Side-chain substitutions in a minibinder against a Pedobacter DUF695 protein

The target was a DUF695 domain-containing protein from Pedobacter, possibly a single domain of it, with the sequence: MIELDYFPDGADGVVYQVLQFRAGEPWRIFYAGELIWCMEKLDGLWYVKGKLSIPQELIEGIGGLIDQQHFNRFPMEIKIHWEAYLQEVIAQGDRQYLLVCKTGIDFERFERLFRAYIMNLVRDPWEICFRVYDAEMSEDFEVVVKGSELVY

The starting design was an 84-residue minibinder with the sequence: MVVIQAKNLIRRLRGSSPRKRKSAAAAVFYIFDTAGLPIPDEDQERLVSLDYRFKKARTEAERARVAGQMADILQRNLDAYARQ

Folding the sequences together gives this model.
């Protein structure tokens, strides 16, 4: 699942949660935890699914936010670099990634290797959180990177 | 594998550790969107509402209550899956 936050121009304190559960599915738009509408891109244009009349400015703003995302490239780069350790690498937004290890790996050793190198793969200037689970999701660690520096 | 993963996340959501609750809440959606536990659309949308409340909660007691509700949804769907 990918989650984005959209802040409409001129609407202080208003935020929409923009979610896609699976690649290729319509995007779900939530306000204050409630689903309001869905939208999808067909032939280069964003469309609202359903009967609701949604302001075109809002459709274009959210569609533009989605269009600016480049999630698939960075997860693949991480997975390739640690192919022996990682089963899944999932972008949960532009600032958060979920990693799930393969079975049978040395999880403590992987934590040391990951903390030592992940900042070399990060190209974005903002703070990014990596949440890493063992294969059974029985243990996890968190790494936060900002720019090329480990925060913790 | 998804059964084991779901059981471990449920245990964390119901546990007493704020850190483990937060990490488990962050992984709830992985269980159905990638690991493949069948969850009806209504329950998926309820999980989104609960995630919003979890992030907005001002006390650990409120986060624990919300995490418990997430765990209940996961548990019901895990039980239904295990019967098939």
């Amino acid at each position: 699942m990918i989650e984005l936050d959209y802040f409409p121009d001129g609407a202080d304190g208003v935020v929409y949660q923009v979610l896609q559960f699976r690649a290729g599915e319509p995007w779900r738009i939530f306000y204050a935890g409630e689903l309001i509408w869905c939208m999808e891109k067909l032939d280069g244009l964003w469309y609202v699914k359903g009967k609701l009349s949604i302001p075109q400015e809002l459709i274009e703003g959210i569609g533009g936010l989605i269009d600016q995302q480049h999630f698939n490239r960075f997860p693949m780069e991480i997975k390739i670099h640690w192919e022996a350790y990682l089963q899944e690498v999932i972008a949960q937004g532009d600032r958060q990634y979920l990693l799930v290890c393969k079975t049978g790996i040395d999880f403590e050793r992987f934590e040391r290797l990951f903390r030592a190198y992940i900042m070399n793969l990060v190209r974005d200037p903002w703070e990014i959180c990596f949440r890493v689970y063992d294969a059974e999701m029985s243990e996890d660690f968190e790494v936060v990177v900002k720019g090329s520096e480990l925060v913790y | 594998m998804v059964v084991i993963q779901a059981k471990n996340l449920i245990r964390r959501l119901r546990g007493s550790s704020p850190r483990k609750r937060k990490s488990a809440a962050a992984a709830v959606f992985y269980i159905f969107d990638t690991a493949g536990l069948p969850i009806p659309d209504e329950d998926q949308e309820r999980l989104v509402s609960l995630d919003y409340r979890f992030k907005k909660a001002r006390t650990e007691a409120e986060r624990a209550r919300v995490a418990g509700q997430m765990a209940d949804i996961l548990q019901r769907n895990l039980d239904a899956y295990a019967r098939q």

The site spanned the target's strands and adjoining loops. Binder helix 1 lay along the loop around target Met137, helix 2 crossed target Ile90, Leu98 and Tyr133, and helix 3 covered target Leu19, Phe21 and Phe30. All structures and binding outcomes here came from computation rather than experiment. Each round modified the incumbent, the best design so far, which only a higher-ranked variant replaced.

1. Phe29Ser/Asp33Thr replaced a phenylalanine touching target Met1 and Phe21 and an aspartate hydrogen-bonded to the Met1 backbone. Following these substitutions, predicted binding was enhanced, and both were carried forward. Ser29 still touched target Met1, Thr33 met Met1 and Phe21, and binder Glu45 gained a salt bridge to target Arg28. An uncharged residue may have suited these nonpolar neighbours better, although neither substitution was tested alone.

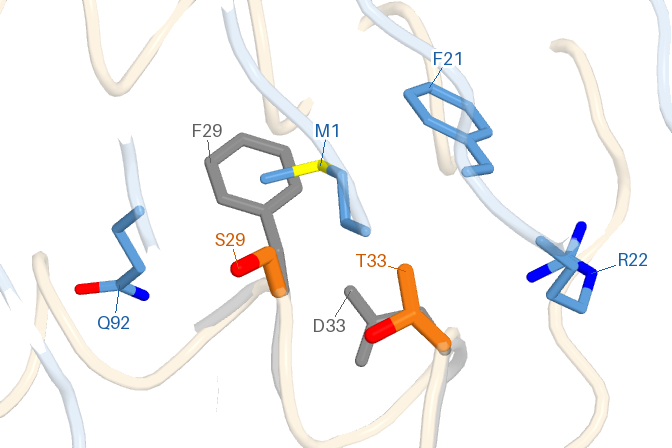
Phe29Ser/Asp33Thr beside target Met1, Phe21 and Arg22, with old side chains gray, new ones orange and target residues blue. The close-ups each come from a single predicted structure, whose polar contacts are dashed; only those that persist from model to model count as bonds in the text.

2. Tyr30Met exchanged a ring lying against target Glu88, Ile90, Leu98, Val100 and Met137. Modelled binding worsened. Methionine retained the contacts with Ile90, Leu98 and Met137 only, suggesting that a flexible chain covered this patch less well than a broad ring.

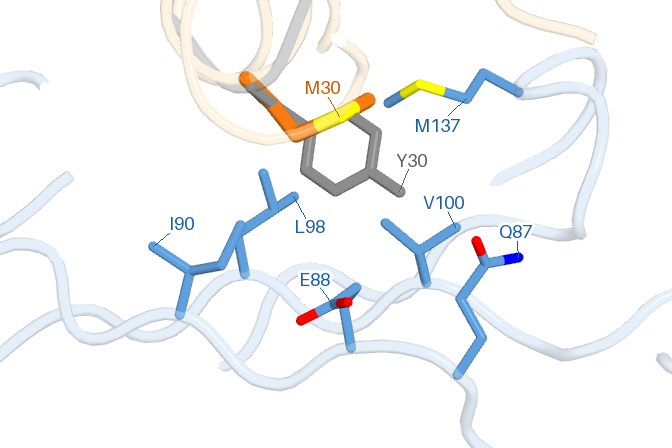
Tyr30Met among target Glu88, Ile90, Leu98, Val100 and Met137.

3. Tyr30Thr put a small polar residue on the same patch. The modelled complex suggested much looser binding than the incumbent's. Threonine reached only target Ile90 and Leu98, and was probably too short to span the hydrophobic surface.

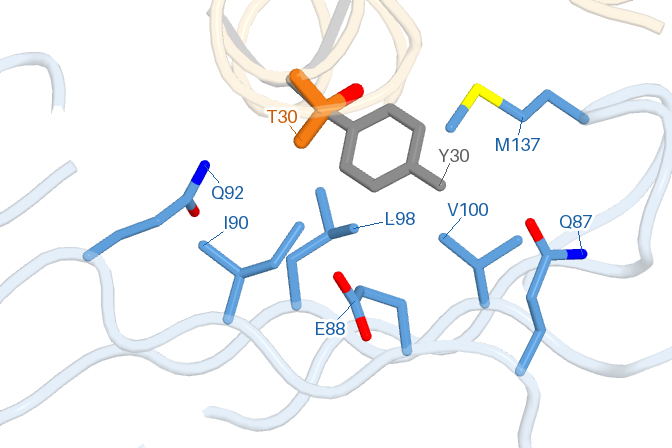
Tyr30Thr among target Ile90, Leu98, Val100 and Met137.

4. Tyr52Trp enlarged the helix 3 ring resting on target Gln17, Ala32 and Gly33. The computed interface was likely better than the incumbent's, and Trp52 was retained. It kept the same partners, while binder Ser49 gained contact with target Gly33. The indole plausibly covered the small loop residues more fully.

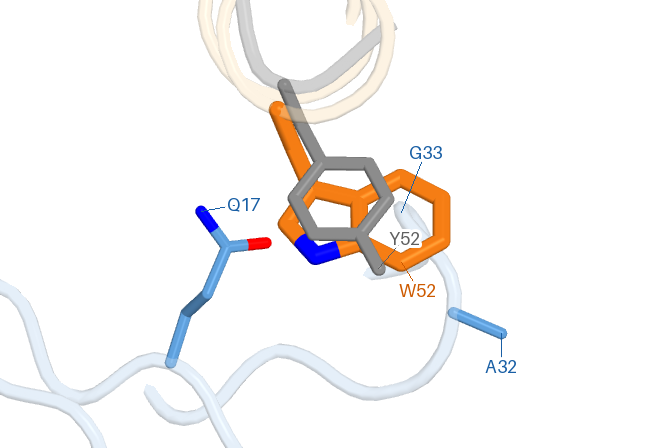
Tyr52Trp against target Gln17, Ala32 and Gly33.

5. Lys55Tyr replaced a lysine salt-bridged to target Glu3. This variant was predicted to bind far worse. Tyrosine found no lasting partner, and the missing charge pair was the likeliest cause, although binder Ser23 also lost its hydrogen bond to target Asp140.

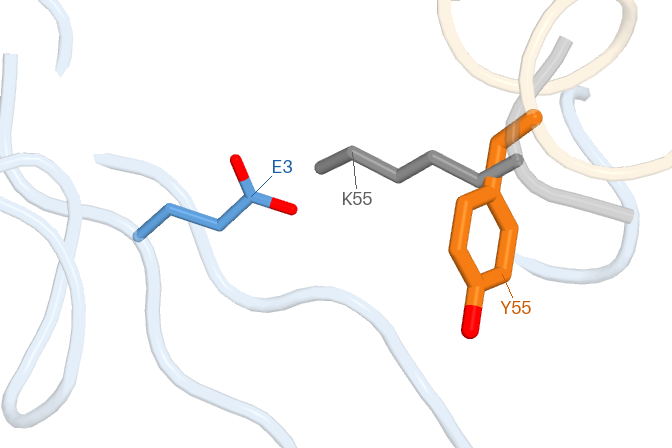
Lys55Tyr near target Glu3.

6. Thr34Val/Asp41Glu changed a threonine touching target Glu88 and an aspartate without a stable target contact. The pair made the binder superior to the incumbent in predicted binding, and both were kept. Val34 added target Ile90, and binder Glu41 and Glu45 formed salt bridges with target Arg28. Valine's nonpolar surface, glutamate's longer reach or both could have been responsible.

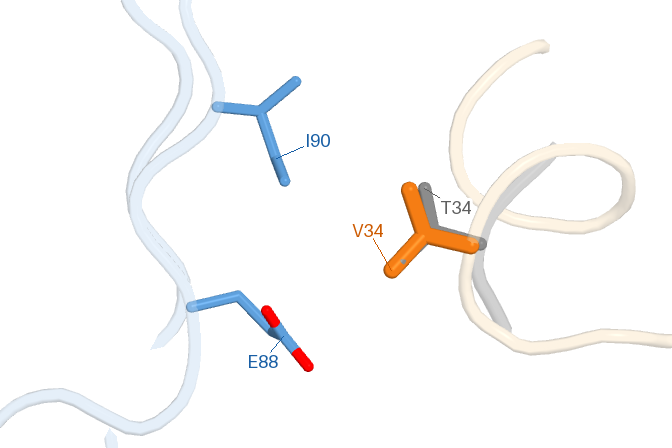
Thr34Val beside target Glu88 and Ile90.

7. Arg19Lys/Ala27Leu altered an arginine paired with target Asp140 and an alanine against target Tyr133 and Met137. Following the change, predicted binding was greatly reduced. Lys19 lost the salt bridge, Leu27 gained no new partner, and binder Tyr30 lost target Leu98. Lysine's shorter reach and crowding by leucine were both plausible causes.

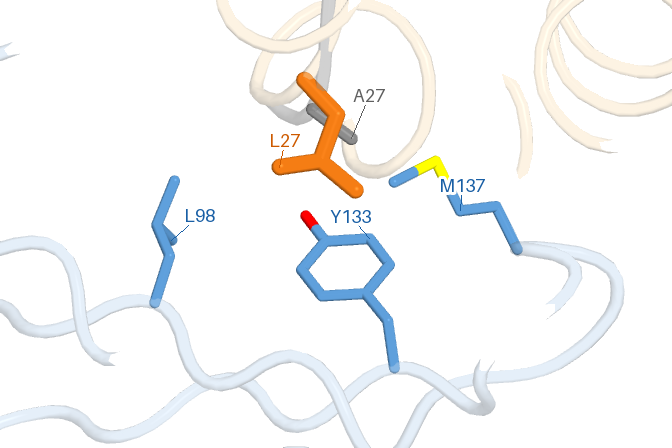
Ala27Leu near target Leu98, Tyr133 and Met137.

8. Ser29Ala/Lys55Asn replaced the serine beside target Met1 and the lysine paired with target Glu3. Computed binding worsened sharply. Ala29 preserved its contact, whereas Asn55 made no persistent one. Together with round 5, this pointed to the lost salt bridge.

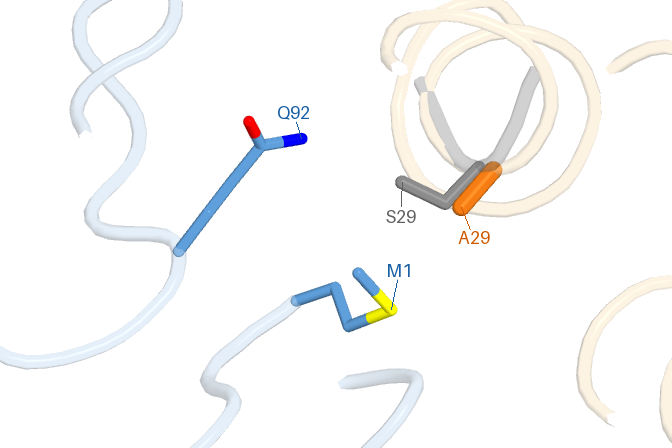
Ser29Ala near target Met1 and Gln92.

9. Arg12Leu/Ala27Phe exchanged an arginine engaging target Asp140 and the Met137 backbone, along with the alanine against target Tyr133 and Met137. The model suggested a much looser complex. Leu12 touched target Tyr133 but lost both polar interactions. Phe27 additionally reached target Leu98, Val100 and Arg131, while binder Tyr30 lost Leu98. The added contacts apparently could not offset the missing arginine, a disturbance of Tyr30, or both.

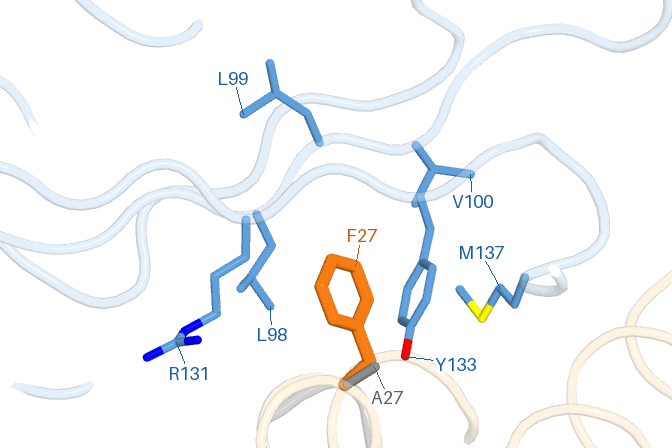
Ala27Phe among target Leu98, Val100, Arg131, Tyr133 and Met137.

10. Thr33Tyr/Val48Ile enlarged a threonine contacting target Phe21 and Arg22 and a valine seated on target Leu19, Phe21 and Phe30. The computed interface was likely worse than the incumbent's. Both positions kept their partners and Tyr33 added target Met1, but binder Phe32 lost target Phe21 and Arg22, perhaps displaced by the extra bulk.

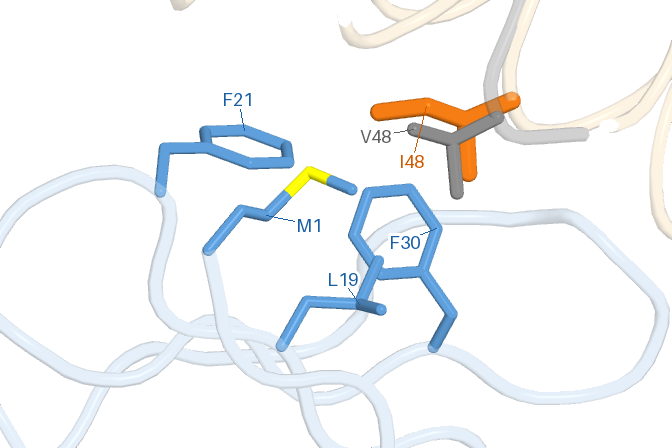
Val48Ile against target Leu19, Phe21 and Phe30.

11. Tyr30Ile put a branched aliphatic residue in place of the ring spanning target Glu88 and the Ile90 patch. The variant was expected to bind worse. Isoleucine kept the hydrophobic partners but not Glu88, implying that nonpolar character alone did not replace tyrosine's reach and shape.

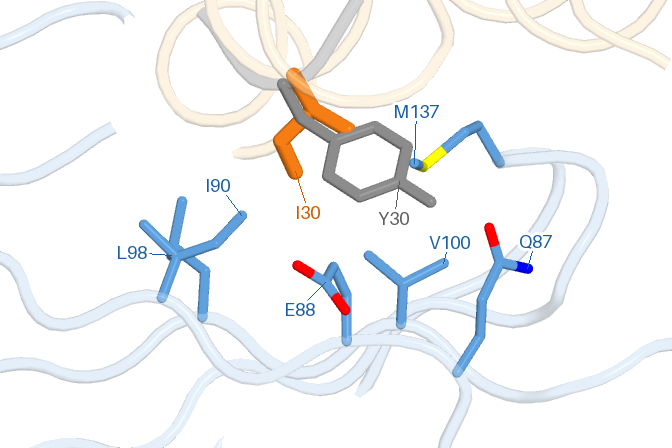
Tyr30Ile among target Glu88, Ile90, Leu98, Val100 and Met137.

12. Lys22Arg/Lys56Thr changed one lysine that grazed target Arg131 and another with no regular target partner. Predicted binding was about on par with the incumbent, which stayed in place. The new residues were no more engaged than the old, consistent with peripheral positions.

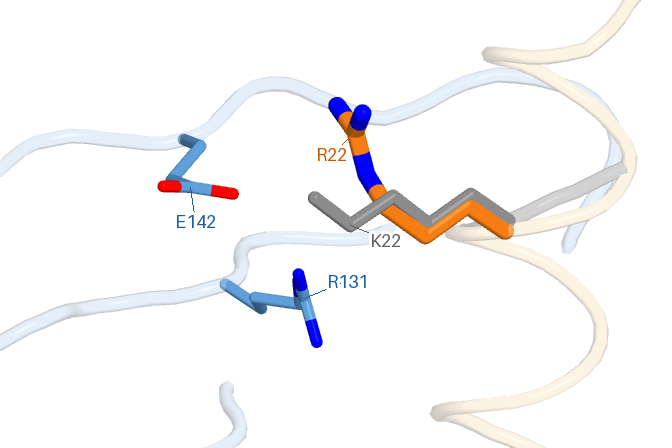
Lys22Arg near target Arg131 and Glu142.

13. Ala27Leu/Tyr30Lys altered the alanine against target Tyr133 and Met137 and the tyrosine on the adjacent patch. Following these substitutions, modelled binding was severely reduced. Leu27 added target Val100, while Lys30 left Leu98, Val100 and Met137 and paired with target Glu3. The new salt bridge probably did not repay the loss of aromatic packing, and leucine may have added strain.

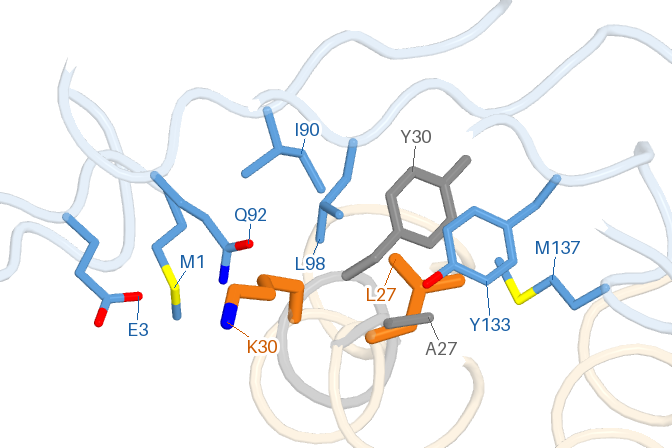
Ala27Leu/Tyr30Lys with target Glu3, Ile90, Leu98, Tyr133 and Met137.

14. Thr33Asp/Trp52Tyr restored two starting residues, replacing a threonine at target Phe21 and Arg22 and a tryptophan that covered target Ala32 and Gly33 and by now hydrogen-bonded to Gln17. Predicted binding worsened greatly. Asp33 traded its former contacts for a salt bridge with target Arg22, and Tyr52 held no stable contact. This agreed with rounds 1 and 4, without separating the two effects.

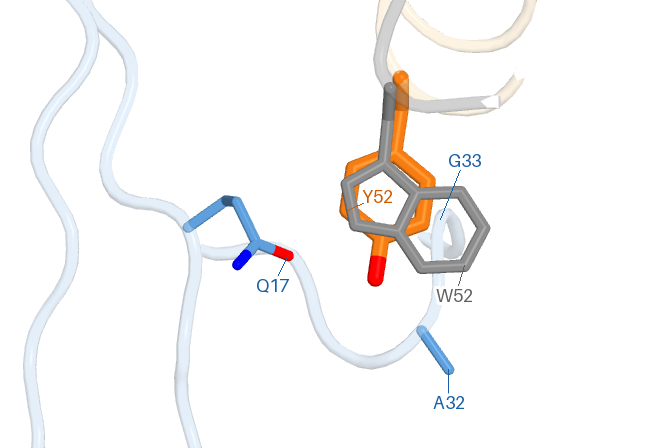
Trp52Tyr near target Gln17, Ala32 and Gly33.

15. Thr33Ala/Trp52Leu shrank the same two residues, which faced target Phe21 and Gln17 respectively. The modelled complex suggested looser binding. Ala33 only brushed target Phe21 and Arg22, while Leu52 touched target Gln17, Phe30 and Gly33 without the hydrogen bond. Reduced coverage at either position could have explained the result.

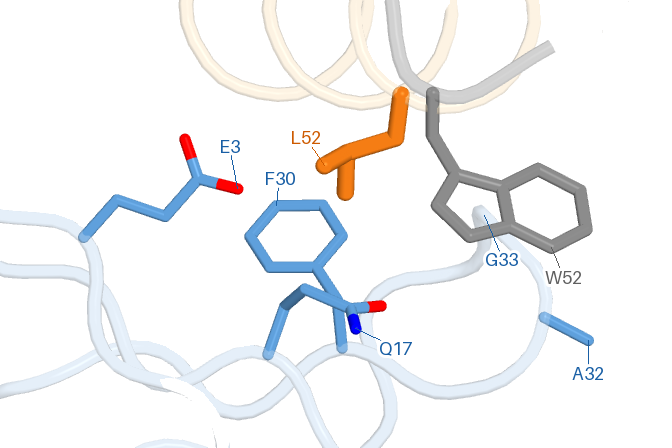
Trp52Leu among target Gln17, Phe30, Ala32 and Gly33.

16. Trp52Tyr/Lys55Arg exchanged the ring at target Gln17, Ala32 and Gly33 and the lysine paired with target Glu3. The computed interface was likely about equal to the incumbent's, and neither substitution was adopted. Tyr52 kept the packing but not the hydrogen bond, and Arg55 preserved the salt bridge. Given round 4, arginine may have offset a cost of the smaller ring.

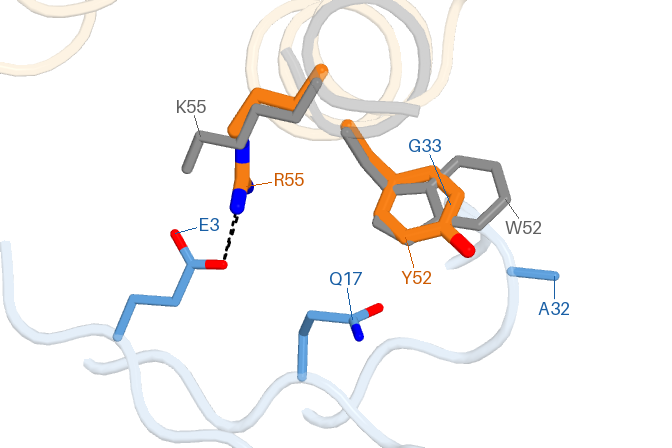
Trp52Tyr/Lys55Arg with target Glu3, Gln17, Ala32 and Gly33.

17. Ser23Lys replaced a serine hydrogen-bonded to target Asp140 and, through its backbone, to Tyr133. This variant was predicted to bind worse. Lys23 formed a salt bridge with Asp140, but binder Arg19 lost its own, suggesting competition for an already engaged carboxylate.

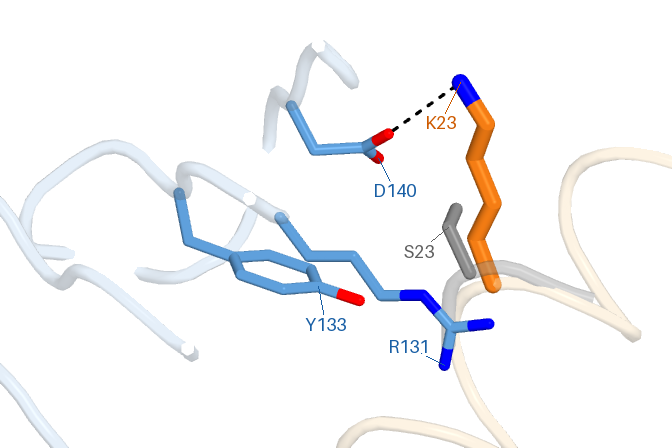
Ser23Lys near target Arg131, Tyr133 and Asp140.

18. Ala26Phe/Gln44Tyr introduced rings at positions touching target Arg131 and Phe21 respectively. In predicted binding, the pair left the binder inferior to the incumbent. Neither ring added a partner, while binder Phe32 and Val48 lost target Phe21 and binder Glu45 lost its salt bridge to target Arg28. The larger side chains possibly crowded their neighbours.

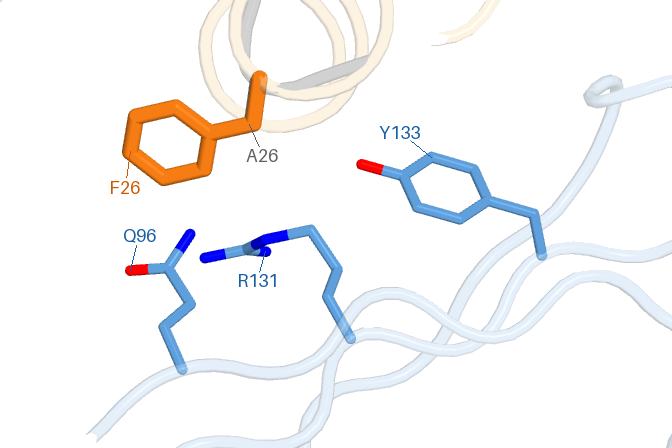
Ala26Phe near target Gln96, Arg131 and Tyr133.

19. Leu9Phe enlarged a helix 1 residue resting on target Met137. Following this substitution, computed binding was reduced. Phe9 kept that contact, but binder Ala27 lost its own with Met137. With other contacts both gained and lost, no clear explanation emerged.

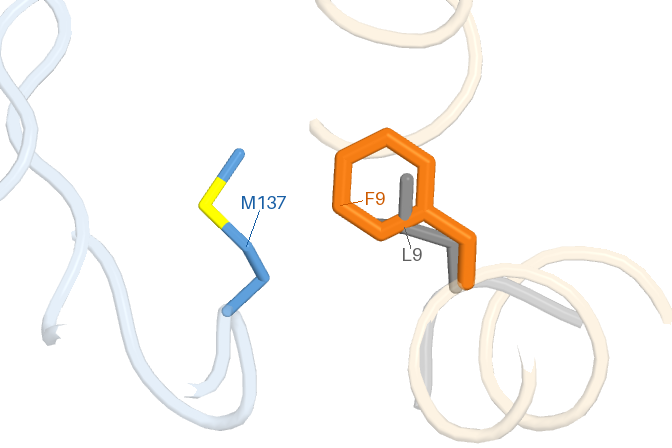
Leu9Phe against target Met137.

The best design overall came from round 6 and carried Phe29Ser/Asp33Thr/Thr34Val/Asp41Glu/Tyr52Trp. It was predicted to bind far better than the start, with a confidently modelled interface.

Its sequence was: MVVIQAKNLIRRLRGSSPRKRKSAAAAVSYIFTVAGLPIPEEDQERLVSLDWRFKKARTEAERARVAGQMADILQRNLDAYARQ

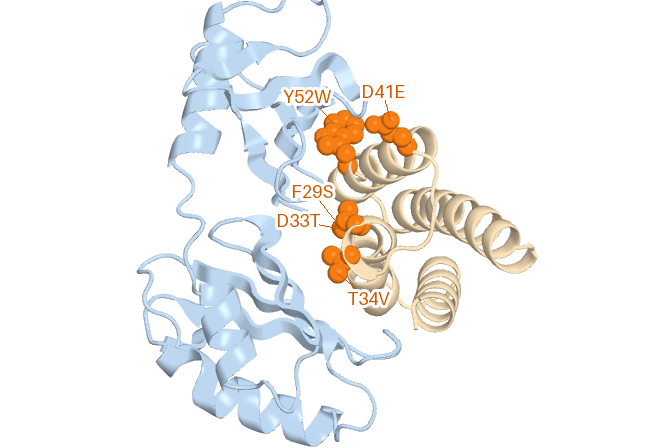
The final complex, with the target pale blue, the binder pale orange and side chains differing from the start as orange spheres.

Taken together, the predictions favoured broad aromatic residues at two binder positions: Tyr30 across target Glu88, Ile90, Leu98, Val100 and Met137, and Trp52 over target Gln17, Ala32 and Gly33. They also favoured a positive charge at binder position 55, opposite target Glu3. Evidence from paired substitutions further supported binder Arg12 and Arg19 at target Asp140, binder Glu41 at target Arg28, and compact, uncharged Ser29, Thr33 and Val34 on helix 2.

The predictions disfavoured giving up the ring at binder position 30, neutralising position 55, replacing Ser23 with lysine or enlarging Leu9 to phenylalanine. Variants with added bulk at binder positions 26, 27, 33, 44 or 48 also ranked lower, although these changes were never isolated. New contacts tended to improve predicted binding only when the established aromatic packing and the charge pairs with target Glu3 and Asp140 survived.